# Mutating an antibody Fv against a bacterial DUF3850 protein

The target was a bacterial DUF3850 domain-containing protein.

Target sequence: MIHQLKVLPDYYQAVIDRRKTFEIRKNDRDFQVGDLVILKEFDGAEFTKRNAKAQITYICDYAQSEDYVVFSIKLIEIGSGRECQNVLT

Starting Fv, numbered sequentially along each chain: VH: EVQLVESGGGLVQPGGSLRLSCAASEFTIDDYGMSWVRQAPGKGLEWVSVILEEGVTFYADSVKGRFTISRDSSKNTLYLQMNSLRAEDTAVYYCARGEGWTNFDYWGQGTLVTVSS VL: DIQMTQPPSPLFASVGDRVTITCRASQSIRNNLAWYQQKPGKAPKLLIYKASTLQSGVPSRFSGSGSETEFTLTISSLQPDDFATYYCQQTLLLPVTFGQGTKVEIK

Computed backbone of the complex, before any changes:
Amino acid sequence: MIHQLKVLPDYYQAVIDRRKTFEIRKNDRDFQVGDLVILKEFDGAEFTKRNAKAQITYICDYAQSEDYVVFSIKLIEIGSGRECQNVLT
Amino acid sequence: EVQLVESGGGLVQPGGSLRLSCAASEFTIDDYGMSWVRQAPGKGLEWVSVILEEGVTFYADSVKGRFTISRDSSKNTLYLQMNSLRAEDTAVYYCARGEGWTNFDYWGQGTLVTVSS
Amino acid sequence: DIQMTQPPSPLFASVGDRVTITCRASQSIRNNLAWYQQKPGKAPKLLIYKASTLQSGVPSRFSGSGSETEFTLTISSLQPDDFATYYCQQTLLLPVTFGQGTKVEIK
């Protein structure tokens, strides 16, 4: 399964710096270990051209609000440019 | 029946380039994860790359930056562009159909790539 | 990366033997394991996925068991067609990784 997730610039930067190795999200997408996540940098109004590919390696819901999970990510690839654009053809 | 047929292998010098093709029949390649898996002579299996149903690609570290996986939906064909070839890239290259990057249920016959001076 | 370890090759056996091939993962992969059979000059053939689910068209003498880090492929009564190399593959995380293979040879 591949999930596309919006990430604010400060959090995105922390992820690609490998300082932030987790996400806290409402589990409305049934996140599973092994799923891929595409972290798309979103400045609040528009997607930037930065994105990153990561994989979920661990999930728990301990001490979380109802329907929320914390999952660990392993950063696979840092991308830019065309990864954020759809080519209409 | 489902078939995968690789072509484009051959002898190439180090530093050279080669493009492999994998023609698929009896299924649509866009509906599956399509992988390249290689096997050096007398050695085990090594996964090379995958293109997922959504078009997202992943590569083994040993080929990242040198190889590019792609597909042409109109020809129902998977490709592997191999640049900056090295002697250690010598192998039989298989294309394989999977559920994403897993459970390769159909394989082609393989095509031999030899990288030698 | 998840490393997959299989016992040293070859494994010698006779027709009719019960053959057991093991595979160990360097970390838990739950049931995310596949087994492949490969004969010389041929492509691999999927035998088992999700550790224990038999692929369609595979003879029932093949079975898989195990979970987490320890897995077993069993051939209940070896047939002449079963002399081959067997690979395990973890299917949980990228990069995709295989065991080194276990060759089953005639005794």

All structures and binding effects described here were predicted by computation, not measured.

## Candidate 1

Light Arg30→Phe replaced a CDR-L1 arginine that grazed target Val33. Predicted annotation for this mutation: strongly affinity-reducing.

No reliable pose emerged, and the arginine's faint contact did not explain so large a loss. The position may prefer a flexible polar side chain to a rigid ring. The starting Fv remained the parent.

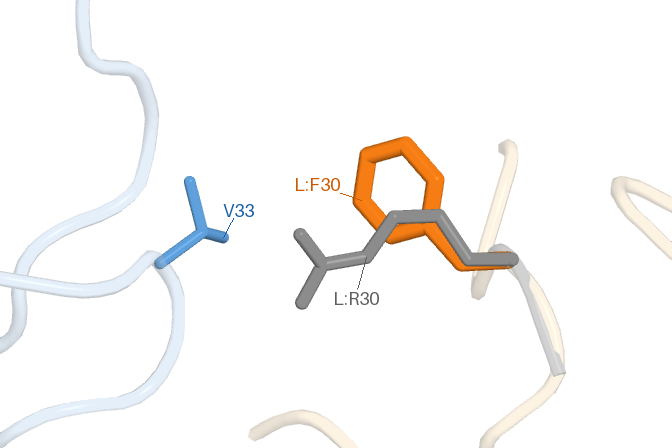
Light Arg30→Phe laid onto the parent's pose near target Val33, with the old side chain gray, the new one orange and the target blue. These views use one predicted model apiece and draw its polar contacts as dashes; a bond that most other predictions lack is treated as absent in the text.

## Candidate 2

Heavy Val56→Ile lengthened a CDR-H2 side chain resting against target Ile2 and Lys53. The resulting Fv was predicted to be about as tight a binder as the parent.

Isoleucine kept those contacts and also reached target Ile38. Touching this hydrophobic neighbor was apparently not enough to matter, and the mutation was not kept.

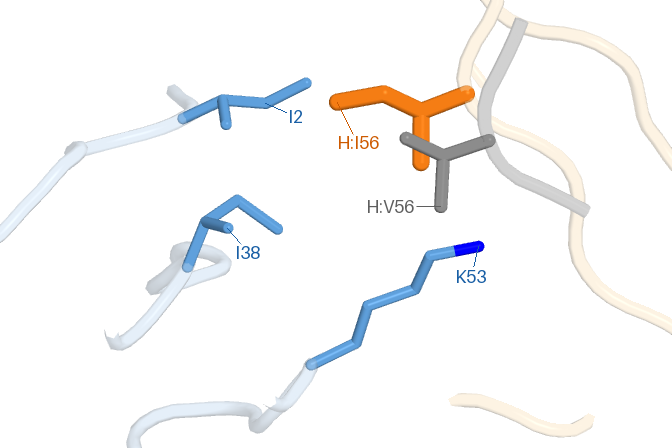
Heavy Val56→Ile with target Ile2, Ile38 and Lys53.

## Candidate 3

This candidate combined heavy Glu54→Gly + heavy Val56→Tyr + heavy Trp101→Arg + light Asn32→Gln. In the parent, heavy Glu54 lay against target Ile2, heavy Val56 against target Ile2 and Lys53, and heavy Trp101, in CDR-H3, against target Leu36. Light Asn32 had no lasting contact. Carrying these mutations, the modelled complex appeared far less stable than the parent's.

The Fv could not be placed with confidence, and no single mutation could be blamed. The parent was unchanged.

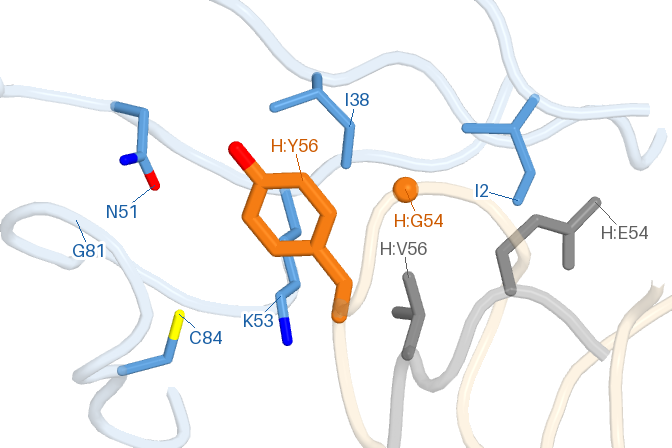
Heavy Val56→Tyr + heavy Glu54→Gly, shown with target residues including Ile2, Ile38 and Lys53.

## Candidate 4

Heavy Val56→Tyr was tried alone, replacing the valine that touched target Ile2 and Lys53. This variant was predicted to bind more avidly than the parent.

Tyrosine packed against target Ile2, Ile38 and Cys84, giving up the Lys53 contact. Since isoleucine had reached Ile38 without benefit, the gain probably came from the broader ring or its hydroxyl. This candidate became the parent.

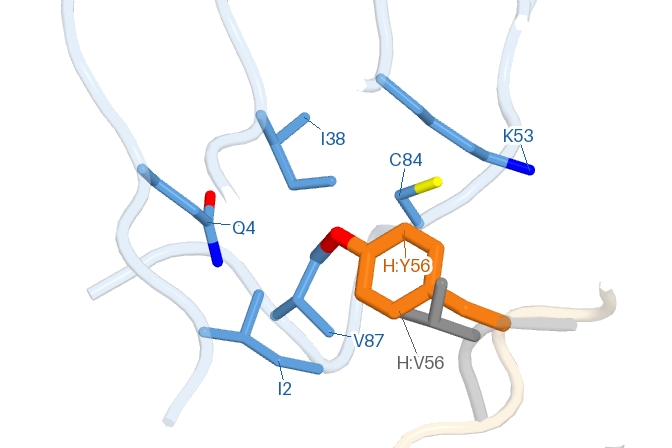
Heavy Val56→Tyr with target Ile2, Gln4, Ile38, Lys53, Cys84 and Val87.

## Candidate 5

Heavy Glu54→Leu removed the charge from a CDR-H2 residue leaning on target Ile2. Following this mutation, the Fv was expected to bind less tightly.

Leucine only brushed target Ile2. Its branched side chain may have fitted poorly, leaving nonpolar surface exposed with little packing in return. Glutamate stayed.

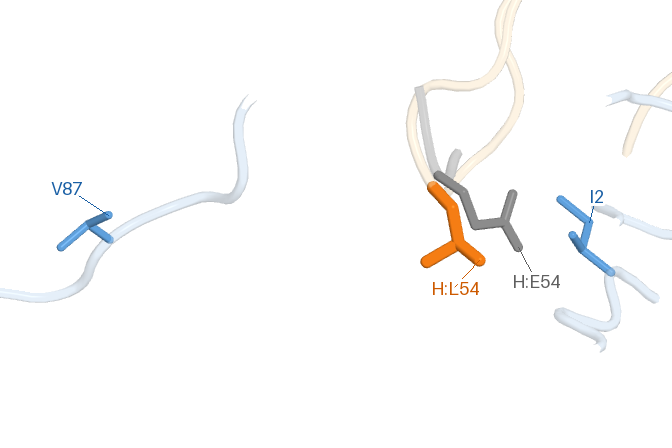
Heavy Glu54→Leu with target Ile2 and Val87.

## Candidate 6

The mutations were heavy Glu54→Arg + heavy Tyr56→Phe + heavy Phe58→Tyr + light Leu93→Ile. Heavy Glu54 had touched target Ile2, and heavy Tyr56 target Ile2, Ile38 and Cys84. Heavy Phe58 had sat among target Leu36, Lys53 and Ile76, and light Leu93 against target Gln55. Predicted annotation for the set: strongly affinity-reducing.

No dependable pose was found. The set reversed a charge and added a hydroxyl to a ring in largely nonpolar surroundings. Either might have been costly, but neither was isolated. The set was dropped.

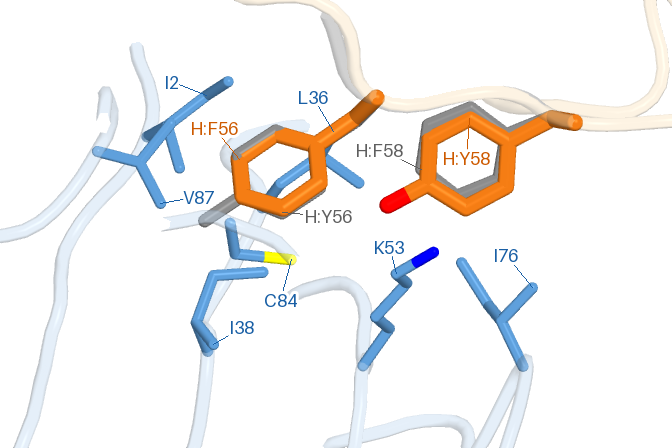
Heavy Tyr56→Phe + heavy Phe58→Tyr laid onto the parent's pose, with target residues including Ile2, Leu36, Ile38, Lys53 and Ile76.

## Candidate 7

Next came heavy Glu54→Thr + heavy Tyr56→Thr + heavy Phe58→Met + light Leu94→Asp. The original heavy residues covered the target patch around Ile2, Leu36, Ile38 and Ile76, while light Leu94 made backbone hydrogen bonds to target Gln55 and Lys74. The resulting Fv was computed to be a far looser binder than the parent.

Its position on the target was uncertain. Removing both aromatic rings plausibly cost much of the packing, though the other changes may have contributed. None was carried forward.

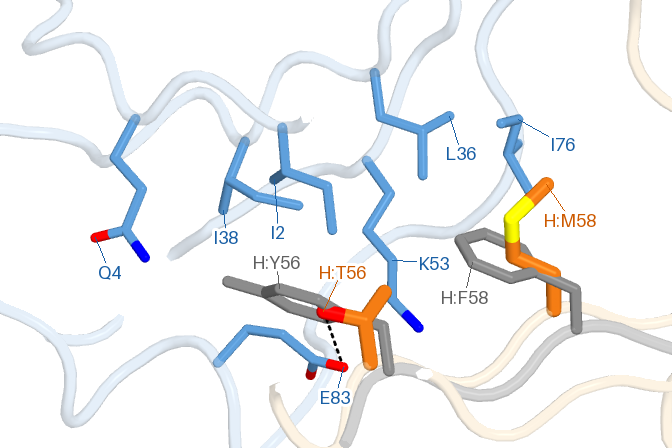
Heavy Tyr56→Thr + heavy Phe58→Met, with target residues including Ile2, Leu36, Ile38, Lys53 and Ile76.

## Candidate 8

Heavy Tyr56→His exchanged the ring lying on target Ile2, Ile38 and Cys84. Carrying histidine, the modelled complex appeared much less stable than the parent's.

There was no trustworthy pose to inspect. Size alone seemed an unlikely cause, because the smaller valine had supported a defined interface. The polar imidazole was probably a poor partner for the target's isoleucines. Tyrosine was retained.

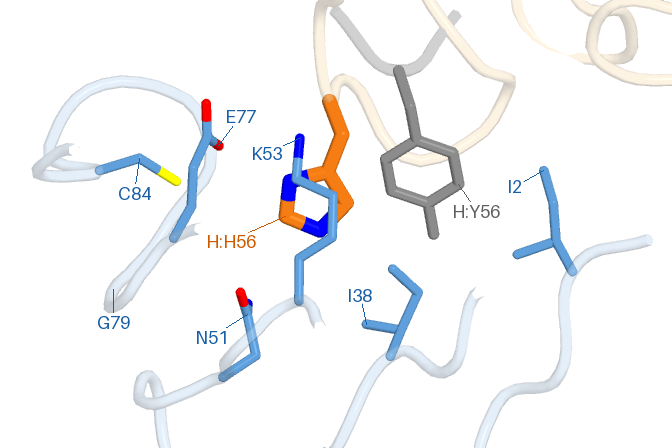
Heavy Tyr56→His, with target residues including Ile2, Ile38, Lys53 and Cys84.

## Candidate 9

Light Leu93→Phe enlarged a CDR-L3 residue that rested on target Gln55. The variant was expected to bind more avidly than the parent.

Phenylalanine kept that contact and extended to target Val33 and Thr57. Its flat ring likely covered their methyl groups, which leucine had not reached. This candidate, still carrying heavy Tyr56, became the parent.

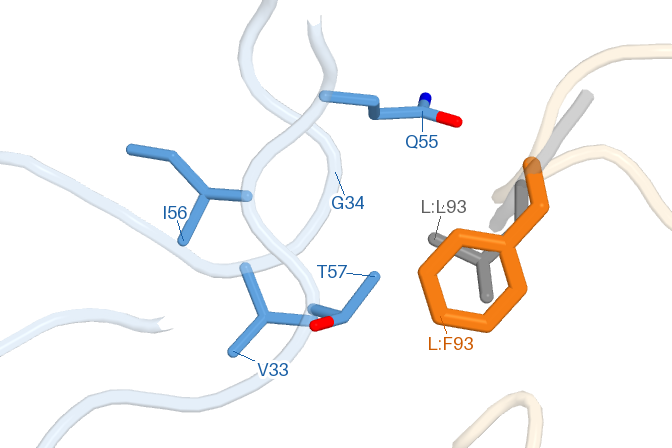
Light Leu93→Phe with target Val33, Gly34, Gln55, Ile56 and Thr57.

## Candidate 10

This candidate carried heavy Glu54→Phe + heavy Tyr56→Phe + light Arg30→Thr + light Phe93→Leu. In the parent, heavy Glu54 touched target Ile2, and heavy Tyr56 lay on target Ile2 and Ile38 while hydrogen-bonding to Gln4. Light Arg30 hydrogen-bonded to the backbone of target Val33, and light Phe93 covered target Val33, Gln55 and Thr57. Following these mutations, the Fv was predicted to bind far less tightly.

No convincing complex was obtained. Undoing the previous gain at light position 93 probably contributed, as might losing the tyrosine hydroxyl. The parent stood.

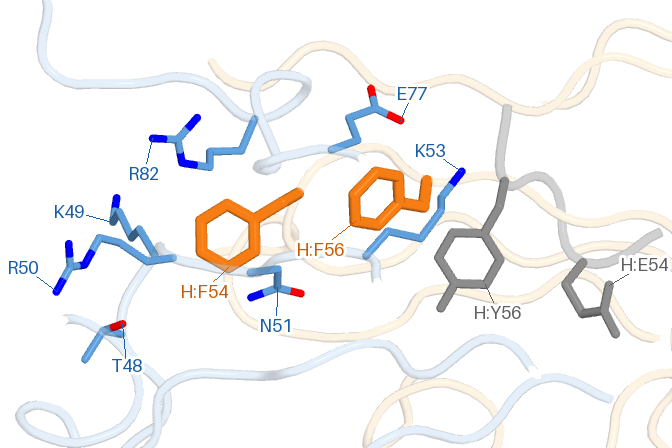
Heavy Tyr56→Phe + heavy Glu54→Phe, with target residues including Arg50, Asn51, Lys53 and Glu77.

## Candidate 11

Heavy Glu54→Leu recurred, now alongside light Phe93, with the parent's glutamate still against target Ile2. Predicted annotation for this mutation: affinity-reducing.

Leucine made only glancing contact with target Ile2 and Asn86. As in candidate 5, it seemed to find no snug place for its nonpolar surface, and it was discarded.

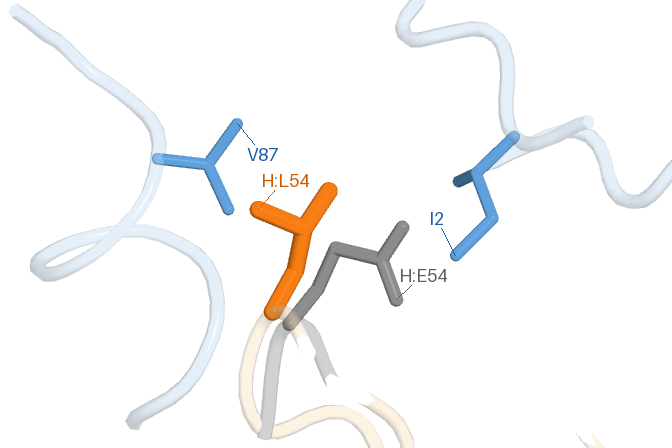
Heavy Glu54→Leu, drawn with target Ile2 and Val87.

## Candidate 12

The set was heavy Thr57→Ala + light Leu92→Arg + light Phe93→Lys + light Leu94→Ser. Backbone hydrogen bonds had linked heavy Thr57 to target Lys53, and light Leu92 and Leu94 to target Gln55. Light Leu92 also touched target Val33, and light Phe93 spanned target Val33, Gln55 and Thr57. The resulting Fv was predicted to be a much looser binder than the parent.

Its pose was unresolved. Backbone bonds need no particular side chain, but making CDR-L3 charged and polar may have removed the packing that held them in register. The individual effects were not separated, and the set was rejected.

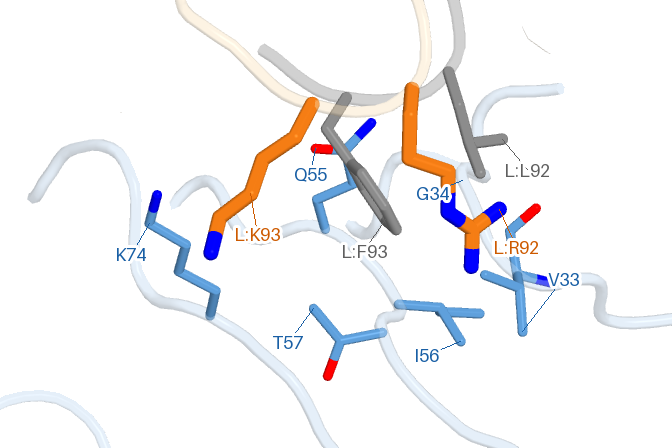
Light Leu92→Arg + light Phe93→Lys laid onto the parent's pose, with target residues including Val33, Gly34, Gln55 and Thr57.

## Candidate 13

This candidate combined heavy Gly55→Asp + heavy Trp101→Lys + heavy Thr102→Phe + light Arg30→Gln. Heavy Trp101 had rested on target Leu36, and light Arg30 had hydrogen-bonded to the backbone of target Val33. Heavy Gly55 and Thr102 had no persistent contacts. Carrying these mutations, the modelled complex appeared more stable than the parent's.

Heavy Lys101 lay against target Met1, light Gln30 grazed target Val33, and heavy Asp55 and Phe102 made no consistent contact. Elsewhere, heavy Leu52 and Glu53 gained packing against target Ile2, while heavy Glu54 traded that contact for a hydrogen bond to target Gln4. A better-seated CDR-H2 might explain the gain, but no single mutation could be credited. The whole set passed into the new parent.

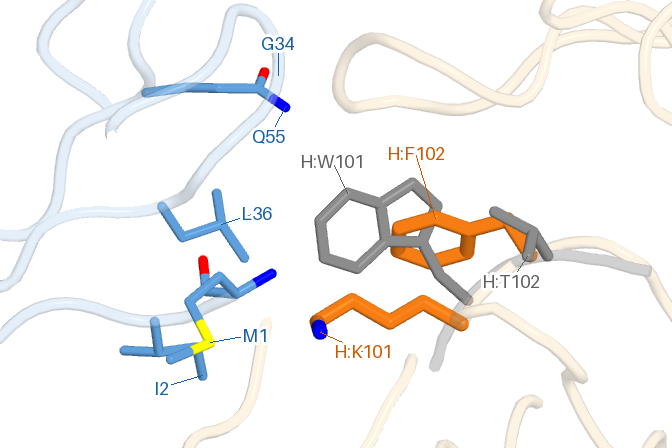
Heavy Trp101→Lys + heavy Thr102→Phe with target Met1, Ile2, Gly34, Leu36 and Gln55.

## Candidate 14

Heavy Glu54→Gly deleted the side chain now hydrogen-bonded to target Gln4. The variant was predicted to bind about as well as the parent.

Glycine had no lasting target contact. The lost bond was apparently worth little, perhaps because water could replace it. This also suggested that leucine's earlier penalty came from its own side chain more than from losing glutamate. The parent was kept.

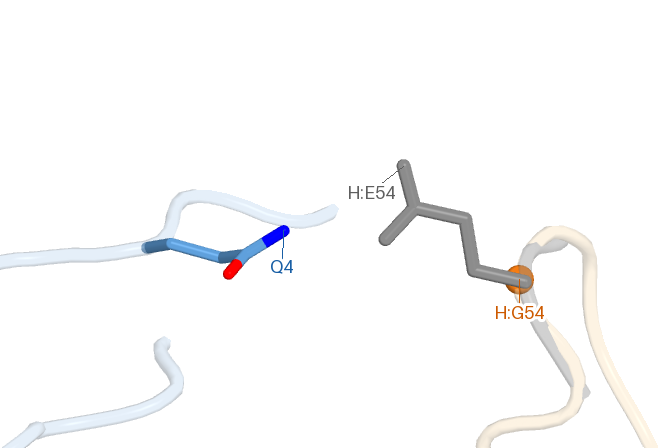
Heavy Glu54→Gly with target Gln4.

## Candidate 15

Heavy Phe58→Gly removed the CDR-H2 ring nestled among target Leu36, Lys53 and Ile76. Following this mutation, the Fv was expected to bind far less tightly.

Glycine kept none of those contacts, and the Fv shifted. Heavy Tyr56 lost its bond to target Gln4 and picked up target Leu36 and Lys53. Light Leu94 left target Leu36 and gained a backbone hydrogen bond to target Lys74. The ring had probably anchored the pose, and the rearrangement did not compensate. Phenylalanine stayed.

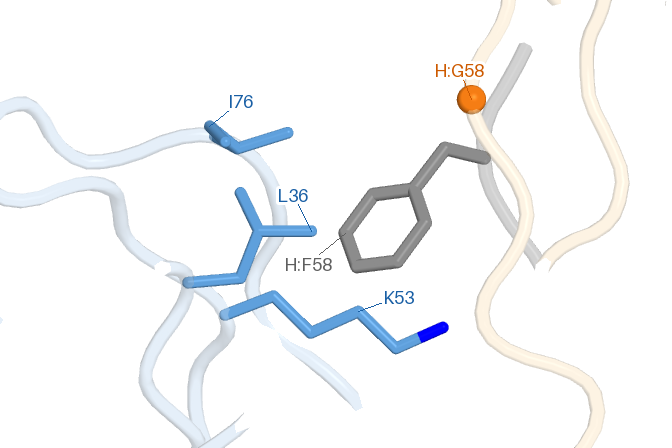
Heavy Phe58→Gly with target Leu36, Lys53 and Ile76.

## Final design

Candidate 13 was the best overall, predicted to bind far better than the starting Fv, with moderate confidence in its modelled interface. It carried heavy Gly55→Asp + heavy Val56→Tyr + heavy Trp101→Lys + heavy Thr102→Phe + light Arg30→Gln + light Leu93→Phe.

Final sequence: VH: EVQLVESGGGLVQPGGSLRLSCAASEFTIDDYGMSWVRQAPGKGLEWVSVILEEDYTFYADSVKGRFTISRDSSKNTLYLQMNSLRAEDTAVYYCARGEGKFNFDYWGQGTLVTVSS VL: DIQMTQPPSPLFASVGDRVTITCRASQSIQNNLAWYQQKPGKAPKLLIYKASTLQSGVPSRFSGSGSETEFTLTISSLQPDDFATYYCQQTLFLPVTFGQGTKVEIK

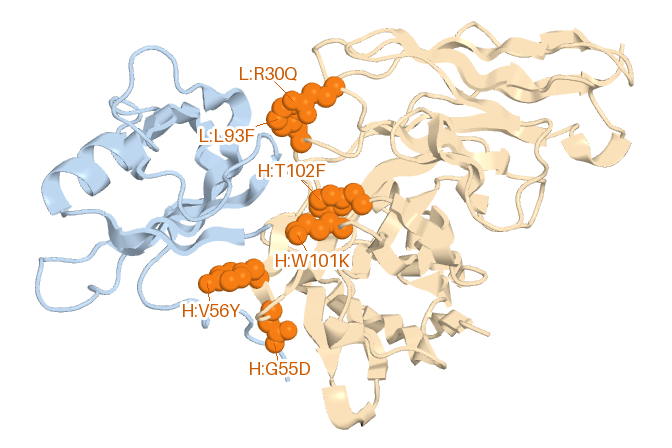
The final complex, with the target pale blue, the Fv pale orange and side chains that differ from the start as orange spheres.

## What the target wanted

The predictions favored aromatic side chains over the nonpolar parts of the target's strands and an adjoining loop. Heavy Phe58 covered target Leu36, Lys53 and Ile76. Heavy Tyr56 covered target Ile2 and Ile38 and hydrogen-bonded to Gln4, and light Phe93 covered target Val33 and Thr57. Backbone hydrogen bonds accompanied this packing, from heavy Thr57 to target Lys53 and from the hydrophobic light Leu92 and Leu94 to target Gln55.

Heavy position 54 accepted glutamate or glycine, while heavy Asp55, Lys101 and Phe102 and light Gln30 were supported only as a group. The predictions disfavored leucine at heavy 54, histidine at heavy 56, glycine at heavy 58 and phenylalanine at light 30. On the weaker evidence of a combined change, they also argued against replacing the hydrophobic side chains of CDR-L3 with charged or polar ones.